# Nanobody replacements against bacterial inorganic pyrophosphatase

The target is a bacterial inorganic pyrophosphatase.

Target sequence: MQHAHDNIGEDFMKLDEISIGINAPTDVNVLIEIPLGGHSIKYEMDKNSGRLVVDRFISTSMFYPGNYGFIPHTLSDDGDPIDVIIYSADSILPGAVISARPIGVMKMEDDGGMDEKIIAVPSKHITNLYDSVKSYKDIPNAFLQKVEHFFKSYKDLDSGKWSKLDGWEGIDVAHKLIESAINRYTK

Starting nanobody, numbered sequentially along the chain like the target: QVQLVESGGGLVQAGGSLRLSCAASGRTDSNYAMGWFRQAQGKEREFVATIRWSNDFTYYTNSVKGRFTISRDDATNTVYLQMNSLKPEDTAIYYCAASRSPRGSGRRFHEYVNYWGQGTQVTVSS

Predicted starting complex, target first:
Amino acid sequence: MQHAHDNIGEDFMKLDEISIGINAPTDVNVLIEIPLGGHSIKYEMDKNSGRLVVDRFISTSMFYPGNYGFIPHTLSDDGDPIDVIIYSADSILPGAVISARPIGVMKMEDDGGMDEKIIAVPSKHITNLYDSVKSYKDIPNAFLQKVEHFFKSYKDLDSGKWSKLDGWEGIDVAHKLIESAINRYTK
Amino acid sequence: QVQLVESGGGLVQAGGSLRLSCAASGRTDSNYAMGWFRQAQGKEREFVATIRWSNDFTYYTNSVKGRFTISRDDATNTVYLQMNSLKPEDTAIYYCAASRSPRGSGRRFHEYVNYWGQGTQVTVSS
């Protein structure tokens, strides 16, 4: 008698069990926390249950310009995992894991230091719609401007907080950031 | 359902040392990180230090780097803050905190705290 799916805790993969991907840093898994067009609700994944929980309601009226999440098993030098924005026409369910191919990185500074955002597209085995995208320069400038505006502006209602765009870097810099974060995670 | 109890606060002369402890109980296996905040009279609560439970990665606010050391003891579910070379500006209520989020082990710890202790007073006299 098997009732594995009757136990909801056993049906969810725990965060520590989600692999970094089949070919890091060129093809990585991204755990989605906030869908494209997401607003008002910040979700996070509970470590032990694997359940997605509401963390808080967000005060901004701005919408996230892409599917937003992180690469599992990475640790940047500021103690957070590597952040990723997925360029995709479709909204991805929070808690889903998608294979993605990095195409660039937006470099920012804020009151806490350097803050990098990887931009990626879904991997070829998910869809061939992005096969012609070789770098962040190949996606619409309007999307890049929307990402820049969102991350420069979403703290405007917070007293004493600021952020500043330092610019974009290509695939080689994105891969080096991911590789460094993998190495830091395993130490 | 995590409870955090701080101890070790007190009065100390400038240049002295003090060790804070935070004993965690309850469902502590869900924590990615634990850490310390402090709040001086009339000021906002500020981040001090955090330690990641899985690999002991530590992160400190700039004003305490080189003077404070965060550590943990898995057997007792306890986090320590060793505070050396104390200055009058370190006077504050020190709060233990815990986070269940993988994003809560570094500079963003303040955004992801799920559990707070009651605090312990540290007073540094000149």
């Amino acid at each position: 008698m098997q009732h594995a799916h009757d136990n909801i805790g056993e049906d969810f993969m725990k965060l520590d069990e989600i692999s970094i991907g089949i070919n890091a840093p060129t093809d990585v898994n991204v755990l989605i926390e906030i869908p494209l067009g997401g607003h008002s609700i910040k979700y996070e994944m509970d470590k032990n249950s694997g359940r997605l929980v509401v963390d808080r309601f967000i005060s901004t009226s701005m919408f996230y310009p892409g599917n937003y999440g992180f690469i599992p098993h990475t640790l940047s030098d500021d103690g957070d995992p590597i952040d990723v924005i997925i360029y995709s026409a479709d909204s991805i369910l929070p808690g889903a894991v998608i294979s993605a191919r990095p195409i660039g990185v937006m470099k920012m500074e804020d009151d806490g230091g350097m803050d990098e955002k990887i931009i990626a597209v879904p991997s070829k085995h998910i869809t061939n719609l992005y096969d012609s995208v070789k770098s962040y320069k190949d996606i619409p400038n309007a999307f890049l401007q929307k990402v820049e505006h969102f991350f420069k502006s979403y703290k405007d209602l917070d007293s004493g907080k600021w952020s500043k765009l330092d610019g974009w870097e290509g695939i080689d810099v994105a891969h080096k950031l991911i590789e460094s974060a993998i190495n830091r995670y395993t130490k | 359902q995590v409870q955090l109890v701080e101890s070790g606060g007190g009065l100390v002369q400038a240049g002295g040392s003090l060790r804070l402890s935070c004993a965690a109980s309850g469902r502590t296996d869900s924590n990615y990180a634990m850490g310390w905040f402090r709040q001086a009279q009339g000021k906002e609560r500020e981040f001090v230090a955090t330690i990641r439970w899985s690999n002991d990665f530590t992160y400190y606010t700039n004003s305490v780097k080189g003077r404070f050391t965060i550590s943990r003891d898995d057997a007792t579910n306890t986090v320590y803050l060793q505070m050396n070379s104390l200055k009058p500006e370190d006077t504050a209520i020190y709060y233990c905190a815990a986070s269940r989020s993988p994003r809560g082990s570094g500079r963003r710890f303040h955004e992801y705290v799920n559990y707070w202790g009651q605090g312990t007073q540290v007073t540094v006299s000149s």

All structures and binding effects described here were computed, and none is an experimental result.

Mutant 1. Gly106Arg replaced a CDR3 glycine that lay at the edge of the target's Asp78, Gly79 and Asp80. The modelled interaction got weaker, and the mutant could not be placed reliably on the target. Although the nearby aspartates would seem to suit arginine, the loop may need glycine's small size or backbone freedom here.

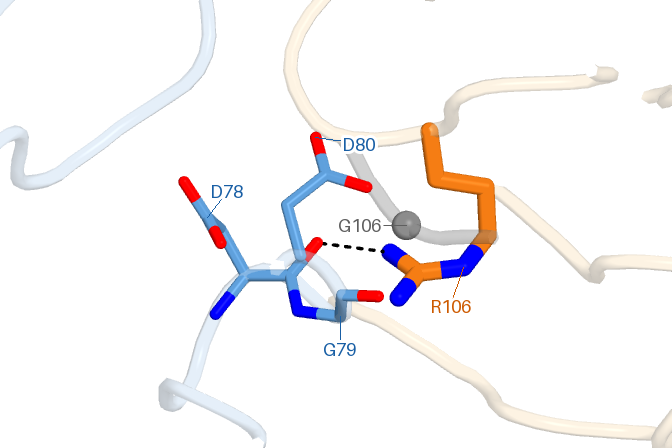
Gly106Arg near target Asp78, Gly79 and Asp80, with the old side chain gray, the new one orange and target residues blue. Here and below, any dashes link polar atoms that lie close in one sampled model; the description keeps to bonds found in a majority of the models.

Mutant 2. Ser101Pro changed a CDR3 serine that rested against the target's Glu44. Predicted affinity fell, and no dependable binding geometry emerged. A second proline directly before the binder's Pro102 may have restricted the backbone too much.

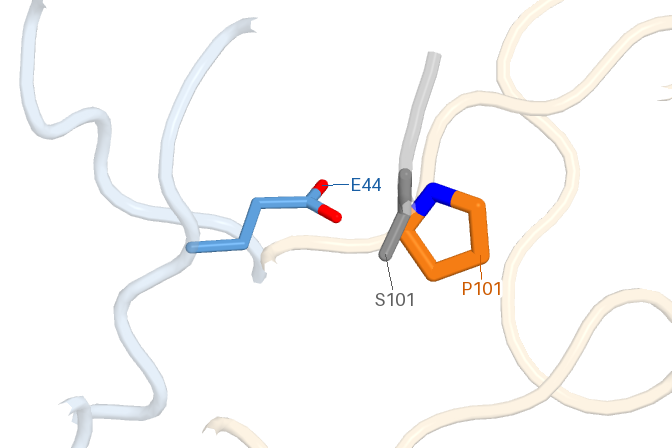
Ser101Pro beside target Glu44, with the mutant laid onto the earlier design's pose.

Mutant 3. Arg107Ile removed a CDR3 arginine that formed salt bridges with the target's Asp78 and Asp110, lay against Asp78 and Gly112, and shared a backbone hydrogen bond with Asp78. The replacement was expected to hurt, and it left the nanobody's position uncertain. Isoleucine cannot pair with carboxylates, so the lost charge was a likely cause.

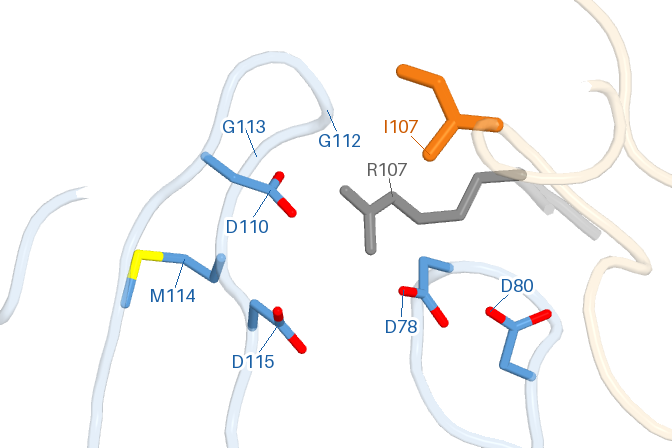
Arg107Ile among target residues including Asp78, Asp110 and Gly112.

Mutant 4. Arg100Thr replaced the CDR3 partner in a salt bridge with the target's Asp46. Predicted affinity stayed about the same. Threonine hydrogen-bonded to Asp46 and touched Asn48, while other contacts came and went across the interface. That salt bridge therefore seemed dispensable, but with no advantage to the change, the starting sequence remained the best design so far.

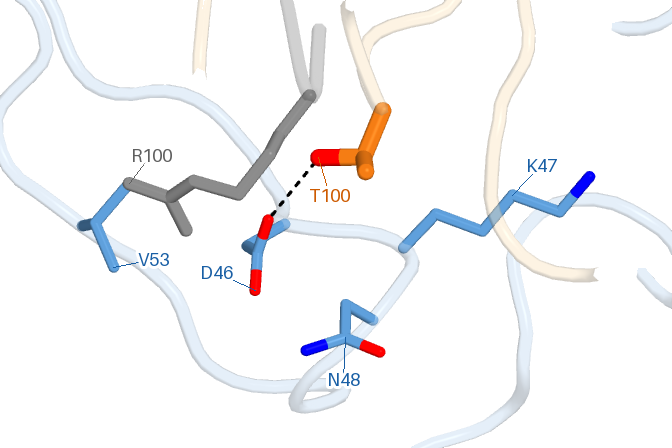
Arg100Thr beside target Asp46, Lys47, Asn48 and Val53.

Mutant 5. Asn31Leu in CDR1 and Asn114Lys in CDR3 replaced asparagines that only grazed the target's Lys47 and Glu44, respectively. The pair gave a predicted gain and became the best design so far. Leu31 hydrogen-bonded to Lys47 through its backbone, and Lys114 formed a salt bridge with the target's Asp55. The binder's Arg100 also switched its salt bridge from Asp46 to Glu44. Added positive charge plausibly suited this acidic patch, though neither replacement was tested alone.

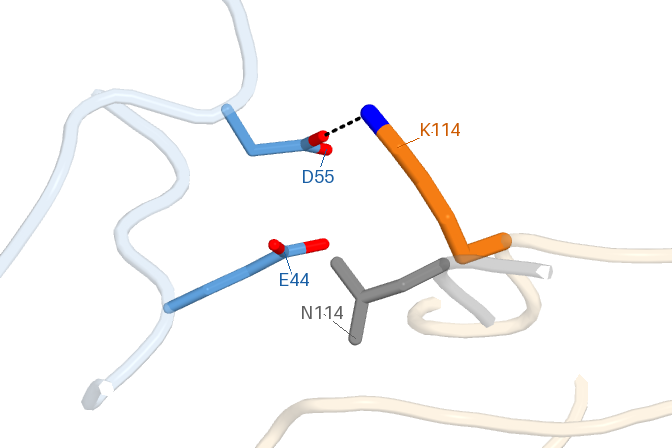
Asn114Lys with target Glu44 and Asp55.

Mutant 6. Arg103Gly removed a CDR3 side chain that lay against the target's Glu33, Tyr68 and Phe70, formed salt bridges with Glu33 and Asp83, and hydrogen-bonded to the backbone of Gly69. The predicted loss was large, with no trustworthy placement of the binder. Arginine probably served as an anchor, its long stem meeting the aromatic rings and its charged tip meeting the acids.

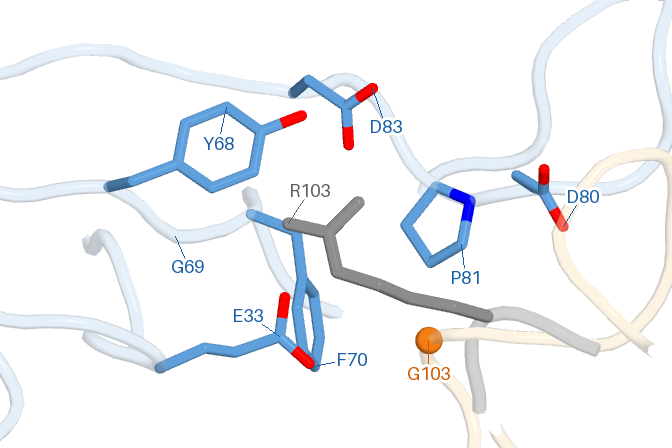
Arg103Gly among target residues including Glu33, Tyr68, Gly69, Phe70 and Asp83.

Mutant 7. Ser54Tyr changed a CDR2 serine in marginal contact with the target's Lys47, while Arg103Phe put a ring in place of the arginine paired with Glu33 and Asp83. The modelled interaction got much weaker, and the complex was poorly defined. Together with the glycine result, this suggested that position 103 needed charge as well as bulk, although Tyr54 may have contributed.

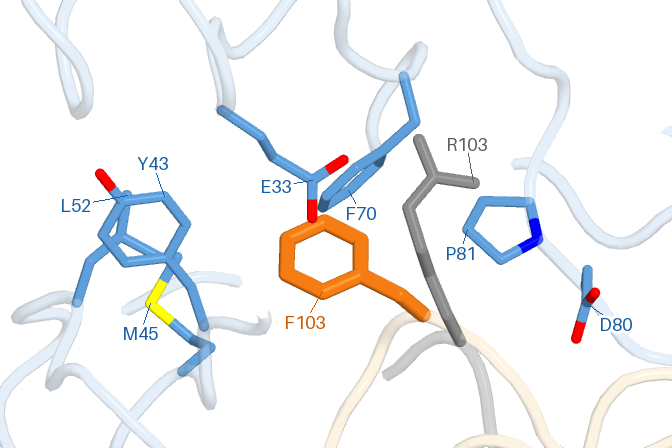
Arg103Phe near target Glu33, Phe70, Asp80 and Pro81, with the mutant laid onto the earlier design's pose.

Mutant 8. Ser101Ile and Ser105Asn enlarged two CDR3 serines. In the best design so far, Ser101 had no consistent partner and Ser105 only skimmed the target's Gly79 and Asp80. Predicted affinity fell sharply, and no reliable arrangement was found. Lost contacts offered little explanation. Larger side chains may have crowded or reshaped the loop, but the two effects could not be separated.

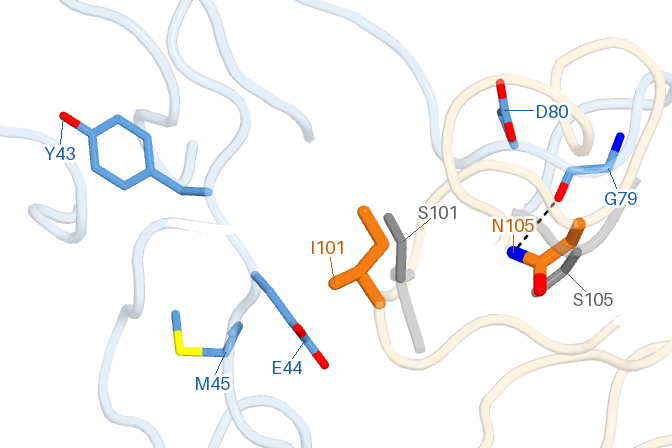
Ser101Ile and Ser105Asn near target Tyr43, Glu44, Met45, Gly79 and Asp80.

Mutant 9. Tyr32Glu replaced a CDR1 ring that rested on the target's Leu15 and Lys47. Arg108His replaced a CDR3 arginine that formed salt bridges with Asp80, Asp83 and Asp115 while lying near the like-charged Lys117. Together they were predicted to weaken binding. Glu32 kept only slight contact with Lys47, and the hydrogen bonds from the binder's Asp29 and Leu31 disappeared. His108 touched and hydrogen-bonded to Asp80 but made no salt bridges. Either the lost ring or the lost charge could have been responsible.

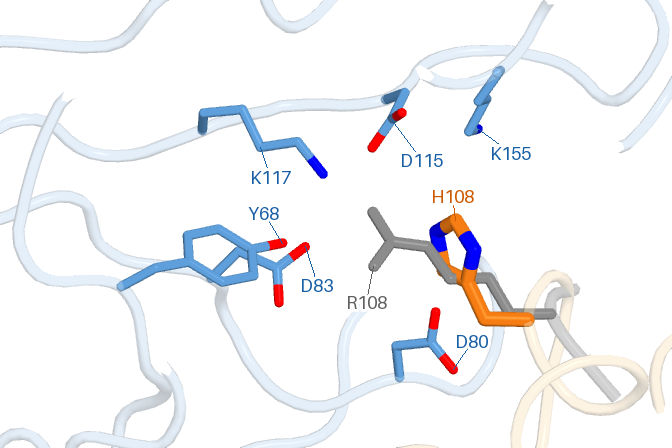
Arg108His among target residues including Asp80, Asp83, Asp115 and Lys117.

Mutant 10. Tyr59Lys replaced a CDR2 tyrosine that leaned on the target's Asp78. This was expected to hurt badly, and the binder's orientation became uncertain. A positive charge near an aspartate was apparently no substitute for the ring, which may have supported the surrounding structure.

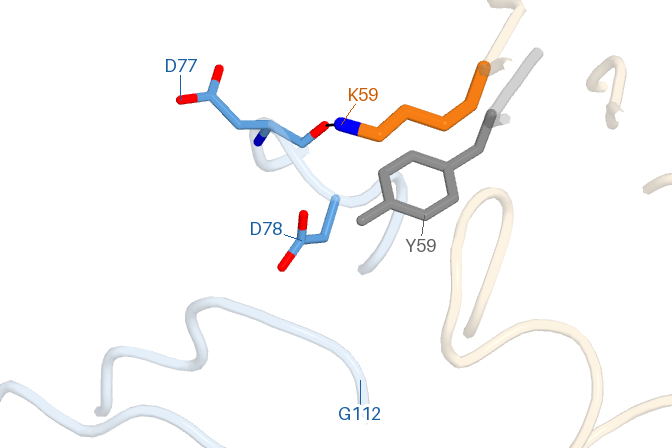
Tyr59Lys near target Asp77, Asp78 and Gly112.

Mutant 11. Asn55Gly removed a CDR2 side chain that by then only brushed the target's Leu75, Tyr185 and Lys187. Predicted affinity rose, and Gly55 was carried forward. Glycine had no regular partner, but the binder's Phe57 reached Asp77, and the backbones of Gly104 and Ser105 hydrogen-bonded to Asp80 and Gly79, respectively. Some contacts were lost, including the salt bridge from Arg108 to Asp83. Glycine may have eased the CDR2 turn and let its neighbours settle against the target.

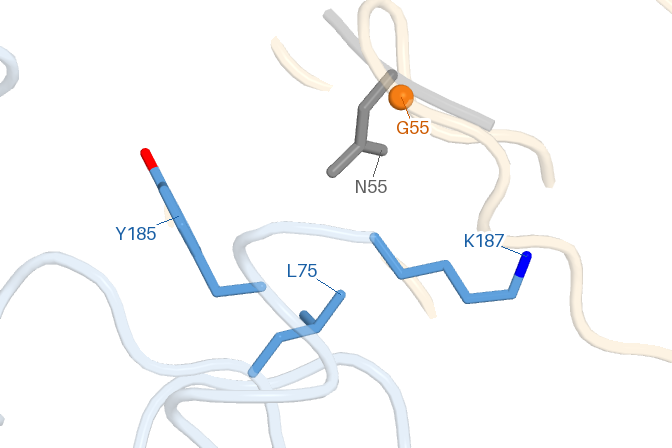
Asn55Gly near target Leu75, Tyr185 and Lys187.

Mutant 12. Trp53Val shrank a CDR2 residue that had no persistent contact with the target. The modelled interaction got stronger, making this the best design so far. Valine also stayed clear of the target, while the binder's Arg108 gained a salt bridge with Asp110 and lost a hydrogen bond to Tyr154. The benefit was presumably indirect, and the contacts did not clearly explain it.

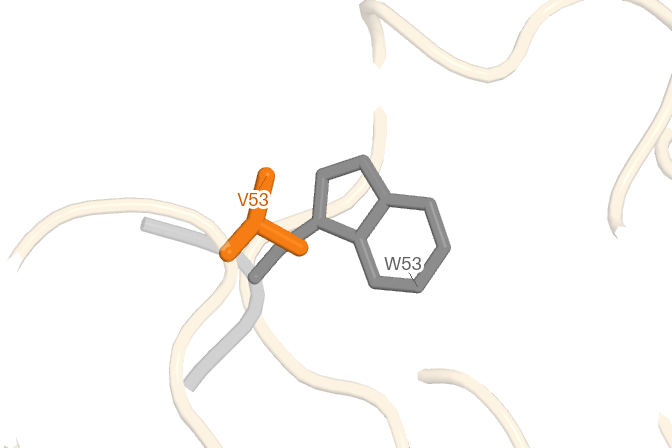
Trp53Val, with no target residue close enough to be drawn.

Mutant 13. Gly55Trp added bulk to CDR2 where glycine just reached the target's Lys187, and Pro102Leu replaced the CDR3 proline seated on Leu15 and Phe70. The result was a large predicted loss. Trp55 lay against Tyr185 and Lys187, and Leu102 kept the proline's partners and added Pro81. However, the binder's Arg103 lost contact with Pro81, and Ser105 lost its backbone bond to Gly79. The extra contacts may have come at the expense of loop shape, through either replacement or both.

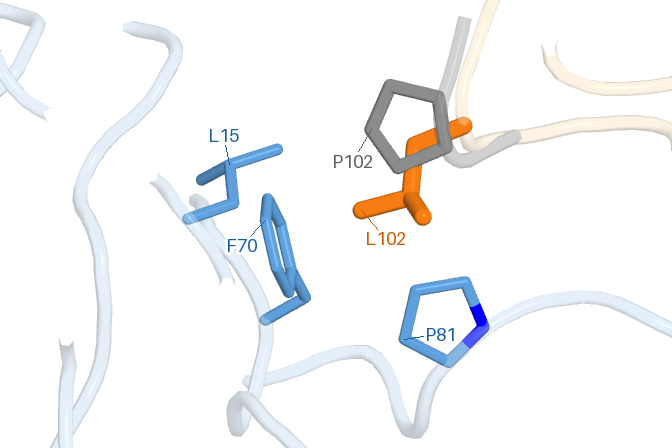
Pro102Leu against target Leu15, Phe70 and Pro81.

Mutant 14. Gly104Gln added a side chain to a CDR3 residue whose backbone hydrogen-bonded to the target's Asp80. It was predicted to weaken binding greatly. Glutamine kept that bond and touched Gly79, and the binder's Arg107 gained a salt bridge with Asp115. As in the previous mutant, though, Arg103 lost Pro81 and Ser105 lost its backbone bond to Gly79. The side chain probably disturbed the close fit of the loop.

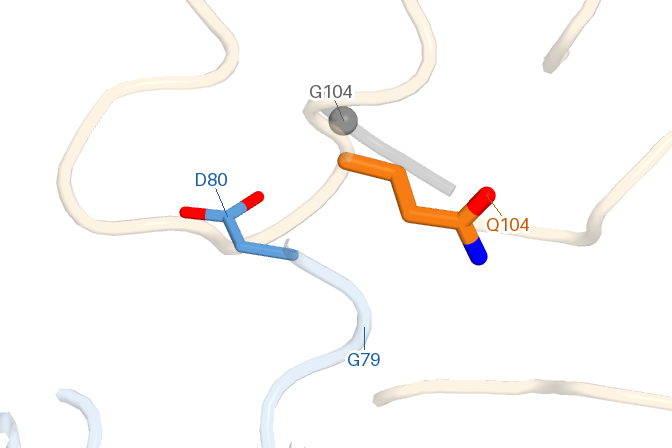
Gly104Gln beside target Gly79 and Asp80.

Mutant 15. Ser99Asn changed a residue near the start of CDR3 that made no lasting contact with the target. It was expected to help and joined the best design so far. Asparagine did not engage the target either, but the binder's Lys114 gained a salt bridge with Glu44. A small adjustment at the base of the loop may have positioned that lysine better.

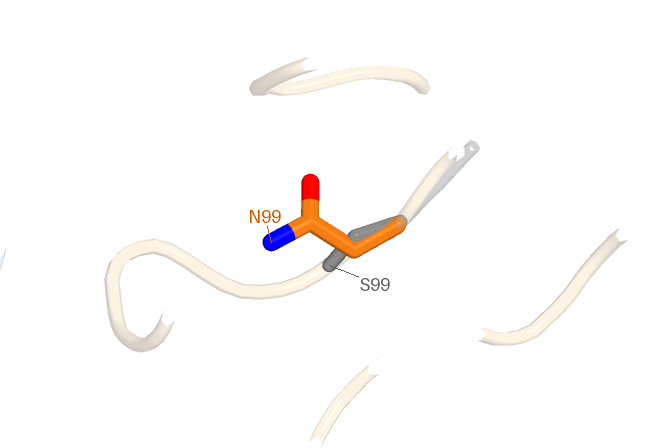
Ser99Asn, with no target residue near enough to be shown.

Mutant 16. Phe57Leu replaced a CDR2 ring that spanned the target's Leu75, Asp77, Gly79 and Arg184. Predicted affinity fell steeply. Leucine retained only Leu75, and a new contact between the binder's Ser101 and Glu44 did not compensate. This surface seemed to need the breadth of the ring in addition to hydrophobicity.

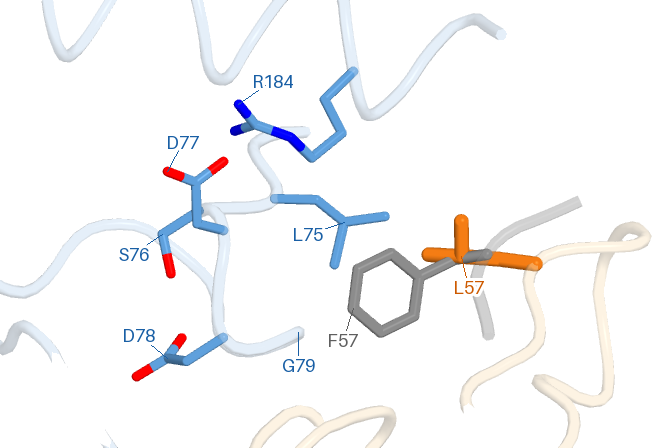
Phe57Leu beside the target's stretch from Leu75 to Gly79 and its Arg184.

Mutant 17. Tyr59Leu replaced the CDR2 tyrosine, which at this stage only lightly met the target's Asp77, Asp78 and Gly112. The modelled interaction got far weaker. Leucine stayed at the edge of Asp78, while the binder's Phe57 lost Asp77 and Arg184, and Ser105 lost its backbone bond to Gly79. Since lysine had also fared poorly here, tyrosine probably mattered by holding its neighbours in place.

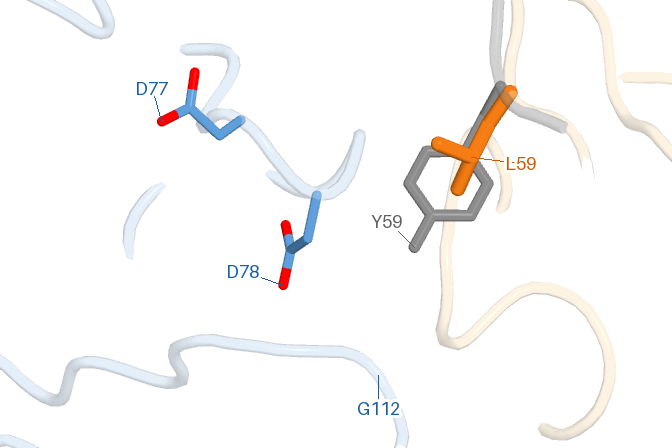
Tyr59Leu near target Asp77, Asp78 and Gly112.

Mutant 18. Arg27Lys kept the charge of a CDR1 residue on the fringe of the target's Asp46 and Asn48. Predicted affinity was essentially unchanged, and the replacement was not kept. Lysine found no stable partner, and the binder's Arg103 lost its hydrogen bond to Gly69 at no evident cost. Position 27 appeared peripheral enough to accept either basic residue.

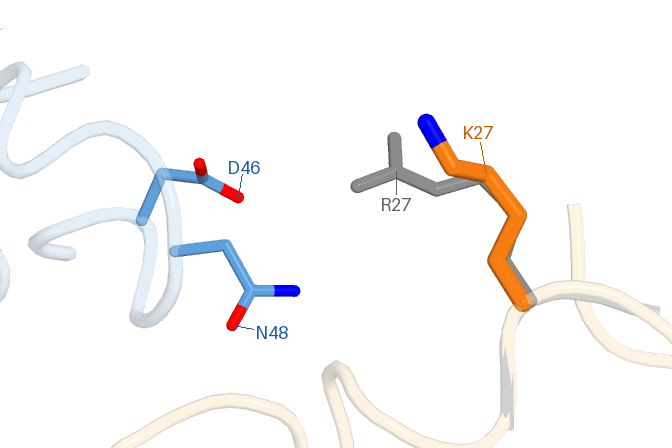
Arg27Lys near target Asp46 and Asn48.

The best design overall was mutant 15, which carried Asn31Leu, Trp53Val, Asn55Gly, Ser99Asn and Asn114Lys. Its predicted binding was far stronger than that of the starting nanobody, although confidence in the modelled interface was only moderate.

Final sequence: QVQLVESGGGLVQAGGSLRLSCAASGRTDSLYAMGWFRQAQGKEREFVATIRVSGDFTYYTNSVKGRFTISRDDATNTVYLQMNSLKPEDTAIYYCAANRSPRGSGRRFHEYVKYWGQGTQVTVSS

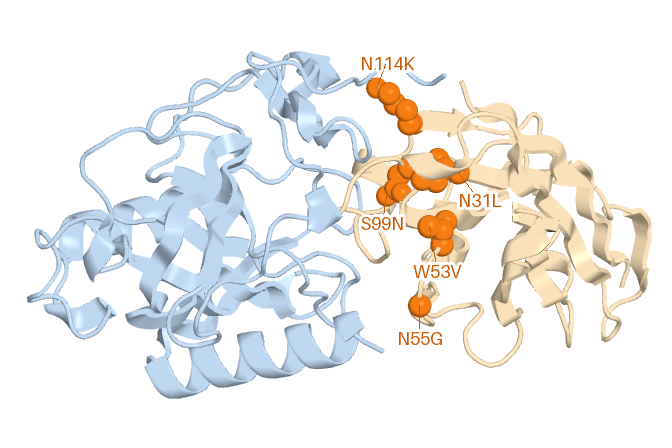
The final complex, with the target pale blue, the binder pale orange and the side chains that differ from the start as orange spheres.

Against this target, the predictions favored a positively charged CDR3 fitted to an acidic surface. The binder's Arg103 paired with Glu33 and Asp83 while lying against Phe70, and Arg107 paired with Asp78 and Asp110. Every mutant that removed either arginine fared worse. Arg108, facing Asp80 and Asp115, and Lys114, facing Glu44 and Asp55, fitted the same pattern, although both were changed only alongside another replacement. The binder's Arg100 and Arg27 were more tolerant.

The predictions also favored keeping the CDR3 tip compact, with glycine at 104 and 106 and serine at 101. Pro102, on the target's Leu15 and Phe70, and Ser105, against Gly79, were worth keeping on the weaker evidence of paired replacements. In CDR2, the preferred pattern was aromatic Phe57 and Tyr59 beside the target's stretch from Leu75 to Gly79, with smaller residues, valine and glycine, at 53 and 55. In CDR1, Tyr32 covered the target's Leu15 and Lys47, though its contribution was not isolated.

The changes to avoid were removing the anchoring arginines, trading the CDR2 rings for non-aromatic side chains, and adding bulk to the CDR3 tip, even where it offered a new contact or a complementary charge. The predicted gains all came from positions that had touched the target lightly or not at all.